Interviewer: What surface does this minibinder cover on its target, a cytoplasmic protein from Gammaproteobacteria?

The target sequence is MPDYGEKKEQPVADRFLEIPWDALETDILHALVEEFVSREGTDYGSVELSLAEKAEQVISGVKNKRYVILFDQEMQSCHVADKNNWDDSVKRGL

The starting binder is MTERERYLRRLRRRFRRRARRGVRRYRRRHPGVSEASITRRVEKVLRRIVEKPTTLETLRSASIVFGAFVKRGDLEILDRFLASLQ

Computed backbone of the complex, before any changes:
């Protein structure tokens, strides 16, 4: 029997769960943000910000809903993501 | 003792000590649901984590979702996390 009709994992909303930022302990929020800065941290703006300064900008962005915190059910991991990229993925069904 | 074992021990201790807060917060919004029912669902998550080897990254995520439950009574977050472990 083929798996035809399986969801094919297209809905990203079925894979990822948004975690409210204010539910996280501060040190955990900072850890996730620092990981995001390190992965995305190529500084094309040429501003010499420390990791801590970049992290504070991202934390402000999380609080202002420019970024979201996602739990990835397949990877069983949490990460920070760009809100616009997340919203686009939801609209496309990715 | 490994990092995983240390993290799991801290998670279990924090969970058992603090889960009652999440249960009370959930019941405030859903007064018809028994505390025992909610507690069984929460314990199912903890038991699943203990019985199956999990990475440090997964254990950190468990801590995050337990924290959300403790702080906000958000039981759906725990249910979705449990589903991810199956």
């Amino acid at each position: 029997m083929p798996d035809y009709g399986e969801k094919k994992e297209q809905p990203v909303a079925d894979r990822f769960l948004e975690i409210p930022w204010d539910a996280l302990e501060t040190d955990i929020l900072h850890a996730l943000v620092e990981e995001f800065v390190s992965r995305e941290g190529t500084d094309y703006g040429s501003v010499e910000l420390s990791l801590a300064e970049k992290a504070e900008q991202v934390i402000s962005g999380v609080k202002n809903k420019r970024y979201v915190i996602l739990f990835d059910q397949e990877m069983q991991s949490c990460h920070v993501a760009d809100k616009n990229n997340w919203d686009d993925s939801v609209k496309r069904g990715l | 003792m490994t990092e995983r074992e240390r993290y799991l021990r801290r998670l279990r201790r924090r969970f058992r000590r603090r889960a009652r807060r999440g249960v009370r917060r959930y019941r405030r919004r859903h007064p018809g649901v028994s505390e025992a029912s909610i507690t069984r669902r929460v314990e199912k998550v903890l038991r699943r984590i203990v019985e199956k080897p999990t990475t440090l990254e997964t254990l950190r995520s468990a801590s995050i979702v337990f924290g959300a439950f403790v702080k906000r009574g958000d039981l759906e977050i725990l249910d979705r996390f449990l589903a991810s472990l199956q």

Designer: A hydrophobic patch formed by target L17, I19, L24, I28, F71 and C78, bordered by acidic D22, E25 and E35 and polar Q73 and Q76. The binder meets it mainly with helices 3 and 4. All structures and binding outcomes here are predictions, with no measurements behind them.

Interviewer: Round one makes the binder changes R18→K, R80→K and S84→D. R18 forms a salt bridge with target E25, R80 touches target A13, L17 and Q73, and S84 meets target F71, Q73 and Q76. Should this count as a predicted gain in binding?

Designer: No, a large loss, with no reliable bound arrangement. Lysine may not reproduce R80's hydrogen bonds, but any of the changes could be responsible. The starting design remains the baseline.

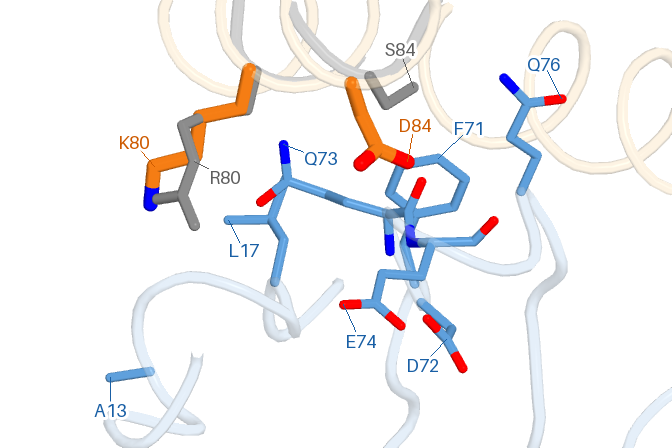
R80→K and S84→D are laid onto the earlier pose near target A13, L17, F71 and Q73, with old side chains gray, new ones orange and target residues blue. These views use one predicted model apiece and draw its polar contacts as dashes; the discussion ignores those that don't recur across predictions.

Interviewer: Assume S61→M and S84→T are introduced. S61, in helix 3, rests on target F71 and hydrogen-bonds to the backbone of Q76 and C78. Is binding predicted to drop?

Designer: Yes, steeply, and the binder's placement becomes uncertain. Methionine may be too bulky so near the target's backbone.

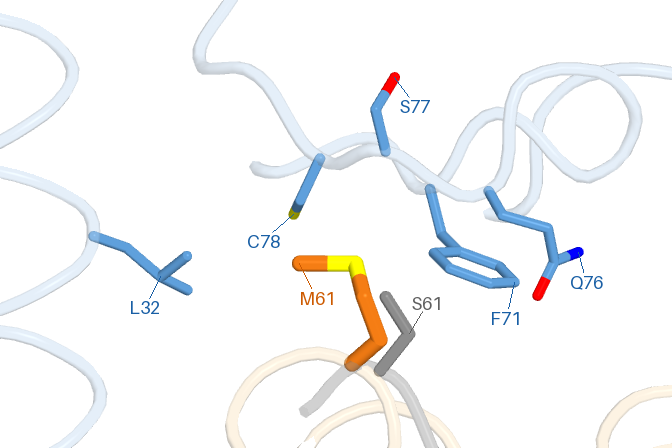
S61→M is shown with target F71, Q76, S77 and C78.

Interviewer: Next come M1→Q, I64→T and R72→K. M1 has no stable partner. In helix 3, I64 nestles among target I19, L24, I28 and C78, while R72 touches target P20 and pairs with D22. Is this variant expected to bind worse?

Designer: Yes, far worse, with no clear pose. Polar threonine plausibly suits that hydrophobic cluster poorly.

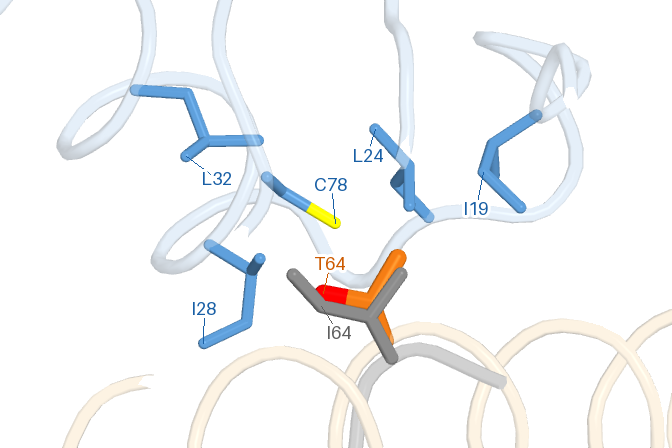
I64→T is shown among target I19, L24, I28 and C78.

Interviewer: Round four combines E57→V, S61→L and I64→V in helix 3, where E57 leans on target S77. True or false: predicted binding is weaker than the baseline's.

Designer: True, much weaker, and no dependable complex emerges. Leucine may crowd position 61 while valine underfills 64.

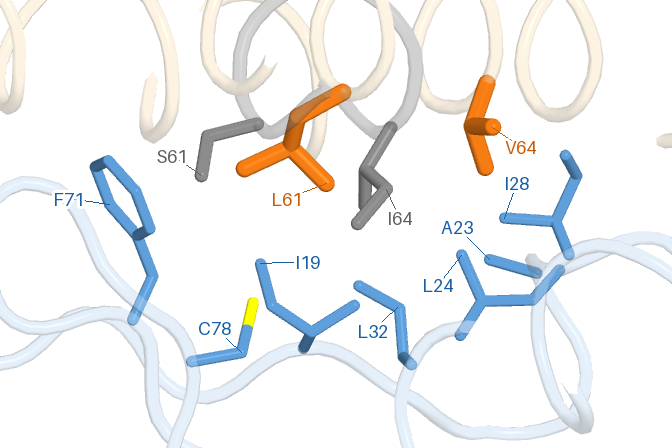
I64→V and S61→L appear with target I19, L24, F71 and C78.

Interviewer: Suppose R18→T, R72→Y and S84→N are present, replacing the arginines paired with target E25 and D22 and the serine beside target Q73. Does the modelled binder become poorer?

Designer: No, far better, and all three changes enter the baseline. Y72 lies against target P20 and D22 and hydrogen-bonds to D22. T18 has no lasting contact, N84 touches only target Q73, and binder R14 and F81 gain packing against target E25 and Q76 respectively. A ring against proline may help, though the credit cannot be divided.

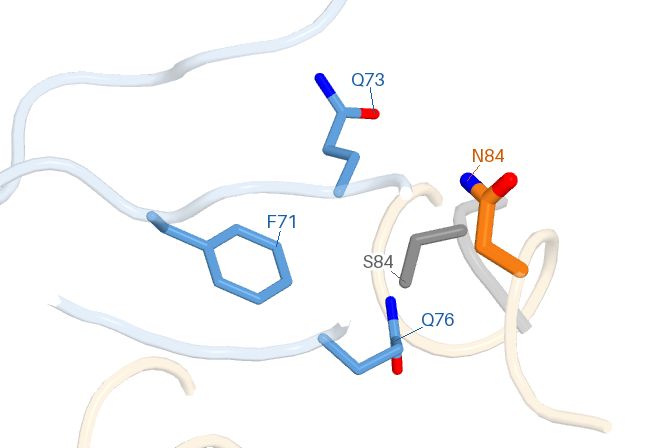
S84→N is shown with target F71, Q73 and Q76.

Interviewer: Round six has E57→V, Y72→E and F81→L. F81, in helix 4, presses against target F71 and Q76. Should we expect a gain in binding?

Designer: No, a heavy predicted loss, without a trustworthy pose. Glutamate could repel target D22, and leucine lacks F81's broad aromatic face.

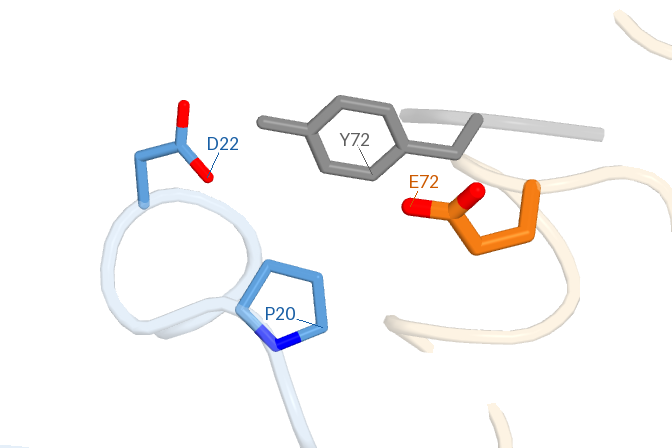
Y72→E is shown beside target P20 and D22.

Interviewer: Assume R60→Y and I64→Y are made. R60 touches target I28 and pairs with E35, a helical turn from I64 in the hydrophobic cluster. Is binding predicted to fall?

Designer: Yes, sharply, leaving the placement unresolved. Tyrosine cannot keep the salt bridge, and two rings may overcrowd the site.

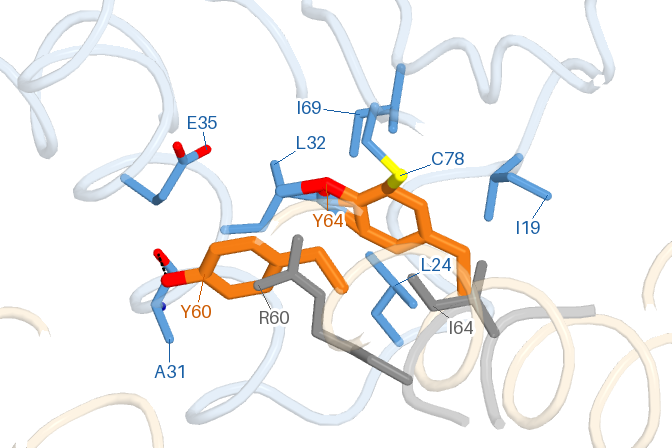
I64→Y and R60→Y appear with target I19, L24, L32 and E35.

Interviewer: R10→Y and R14→Y alter helix 1, where both arginines pair with target E25, and R10 with D27 too. Is this variant predicted to bind worse?

Designer: Yes, much worse, with no convincing complex. That suggests this acidic edge favors positive partners.

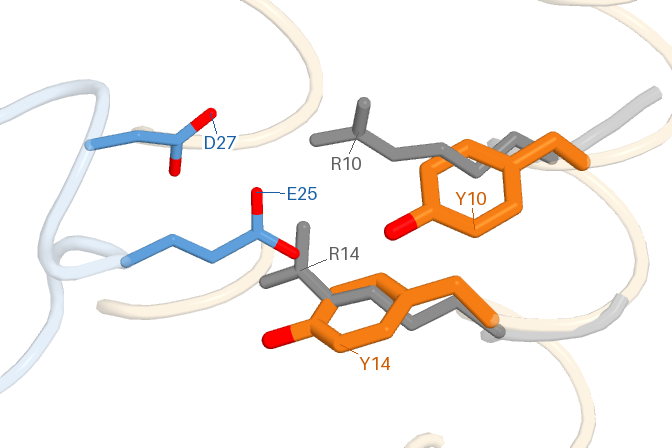
R10→Y and R14→Y are laid onto the earlier pose beside target E25 and D27.

Interviewer: Round nine brings R14→K, K44→E and S61→A. R14 pairs with target E25, K44 in helix 2 has no regular partner, and S61 bonds to target Q76's backbone. True or false: modelled binding weakens.

Designer: False; it is roughly equal, so the baseline stays. K14 keeps the salt bridge, A61 fits against target F71 and S77, and binder T58 gains a bond to target Q76's backbone, perhaps offsetting the lost hydroxyl.

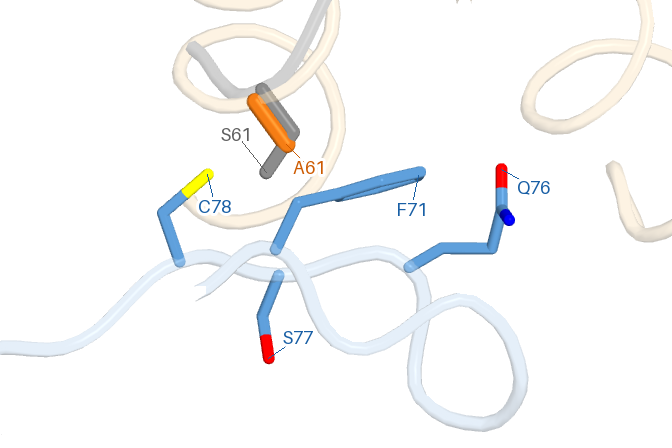
S61→A is shown with target F71, Q76, S77 and C78.

Interviewer: Suppose we have I64→F, F81→L and N84→T, at the contacts with the target's hydrophobic cluster, F71 and Q73 respectively. Is a poorer binder predicted?

Designer: Yes, a far poorer one, with no settled pose. Phenylalanine may not fit isoleucine's space, although the other changes cloud that reading.

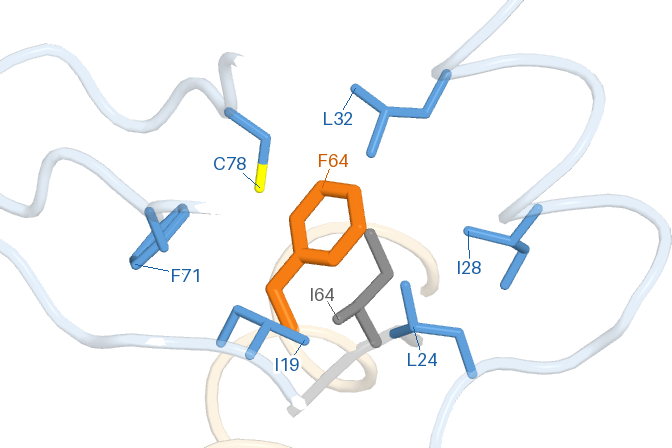
I64→F is shown among target I19, L24, I28 and C78.

Interviewer: Round eleven pairs R14→K, opposite target E25, with I77→Y. I77, in helix 4, rests on target L17 and I19. Should this be considered a predicted gain?

Designer: Yes, and both changes join the baseline. K14 retains the salt bridge, while Y77 keeps both partners and also reaches target P20. Binder R80 adds hydrogen bonds to target D14, F16 and Q73. The ring's wider coverage is a plausible cause, but it is not tested alone.

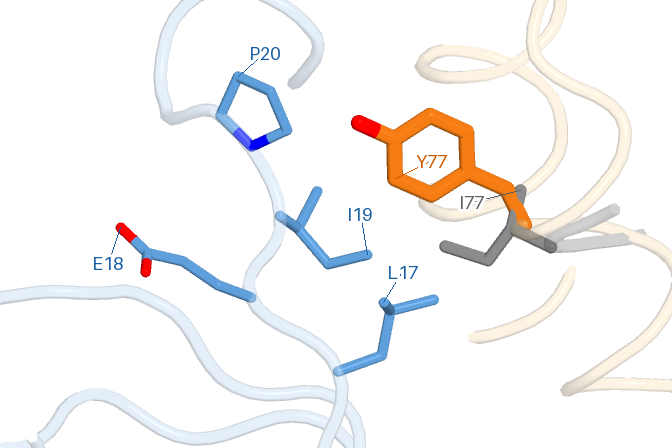
I77→Y is shown with target L17, E18, I19 and P20.

Interviewer: Assume S61→T and F81→Y are introduced. Both old residues contact target F71 and Q76. Is binding predicted to drop?

Designer: Yes, it drops. Y81 keeps the same contacts, but T61 loses serine's bonds to the target backbone, and binder R10 loses its salt bridges. Threonine's extra methyl may shift the fit.

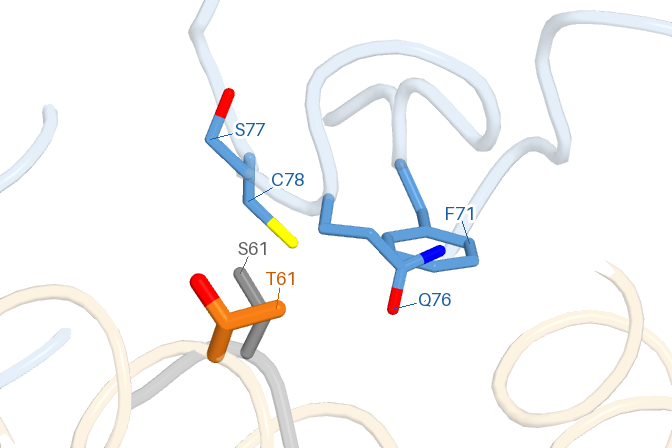
S61→T is shown with target F71, Q76, S77 and C78.

Interviewer: Now take P53→S, I64→V and G67→L. P53 lies in a loop without steady contact, I64 fills the cluster, and G67 only grazes target A23. Is worse binding expected?

Designer: Yes, far worse. V64 no longer reaches target I28, L67 still only brushes target A23, and binder R10, E57 and T58 lose contacts. Looser central packing may contribute, though the contacts don't fully explain so large a loss.

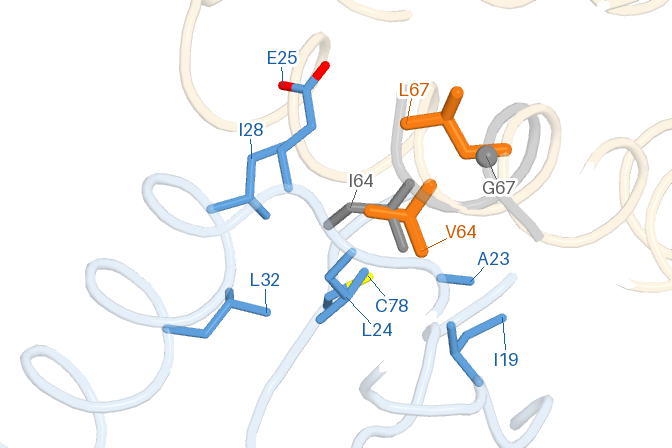
I64→V and G67→L appear with target I19, A23, L24 and I28.

Interviewer: Round fourteen makes K14→R, E57→D and S61→A, at contacts with target E25, S77 and the Q76 and C78 backbone. True or false: it is predicted to bind less tightly.

Designer: True. R14 keeps its salt bridge, but D57 sits near target E35, A61 lacks serine's hydrogen bonds, and binder R10's salt bridges disappear. Since arginine and alanine are tolerated earlier, repulsion at D57 is a reasonable suspect.

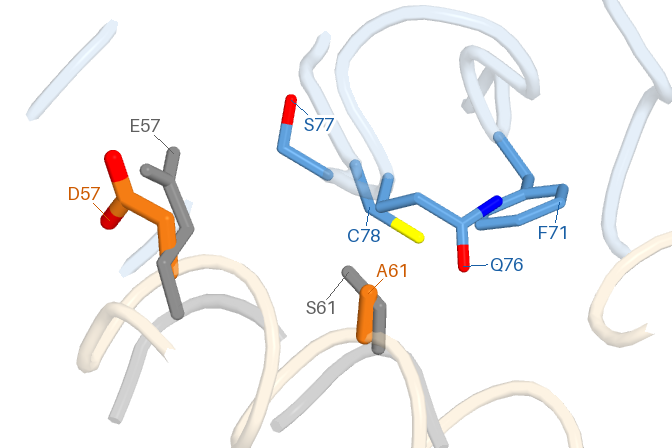
S61→A and E57→D appear with target F71, Q76, S77 and C78.

Interviewer: Suppose Y7→E and K71→P are present. Y7, in helix 1, skims target I28, while K71 touches target D22 and bonds to its backbone. Is the modelled binder poorer?

Designer: Yes, by a wide margin, and it cannot be placed reliably. Proline may distort helix 3, and glutamate adds negative charge near an acidic surface.

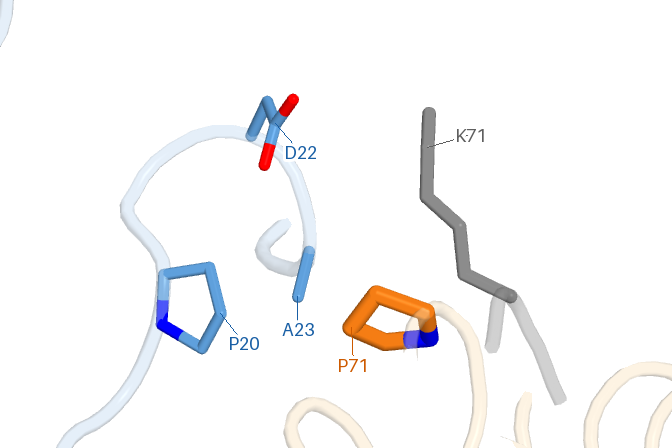
K71→P is shown with target P20, D22 and A23.

Interviewer: Consider Y72→D, Y77→G and N84→S. Together the tyrosines cover target L17, I19, P20 and D22, and N84 touches target Q73. Should this count as a predicted gain?

Designer: No, a large loss, with no credible pose. Removing both rings probably strips away packing, while aspartate may repel target D22 and glycine may loosen helix 4.

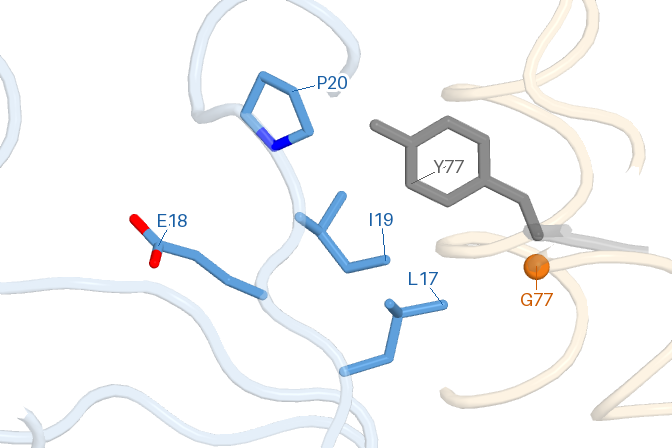
Y77→G is laid onto the earlier pose near target L17, I19 and P20.

Interviewer: Which design comes out best?

Designer: The one from round eleven, carrying R14→K, R18→T, R72→Y, I77→Y and S84→N. It is predicted to bind far better than the start, with a confidently modelled interface.

Its sequence is MTERERYLRRLRRKFRRTARRGVRRYRRRHPGVSEASITRRVEKVLRRIVEKPTTLETLRSASIVFGAFVKYGDLEYLDRFLANLQ

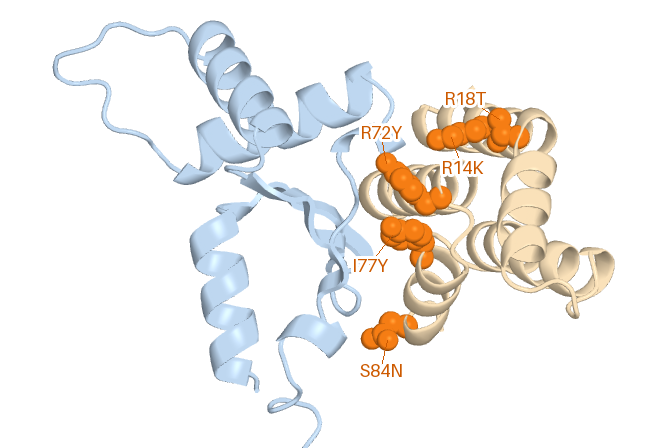
The whole final complex shows the target in pale blue and the binder in pale orange, with side chains that differ from the start as orange spheres.

Interviewer: What does this target want from a binder?

Designer: The predictions favor isoleucine at binder position 64 for the hydrophobic cluster, a small residue at 61, preferably serine, and phenylalanine at 81 against target F71. They favor tyrosines at 72 and 77 around target P20, with binder R80 supplying hydrogen bonds and N84 beside target Q73. Positive side chains at 10, 14 and 60 complement target E25, D27 and E35.

They disfavor bulk at 61, smaller or aromatic replacements at 64, proline in helix 3, and new acidic side chains close to target D22 or E35. Because every round combines changes, each single-position preference remains an inference.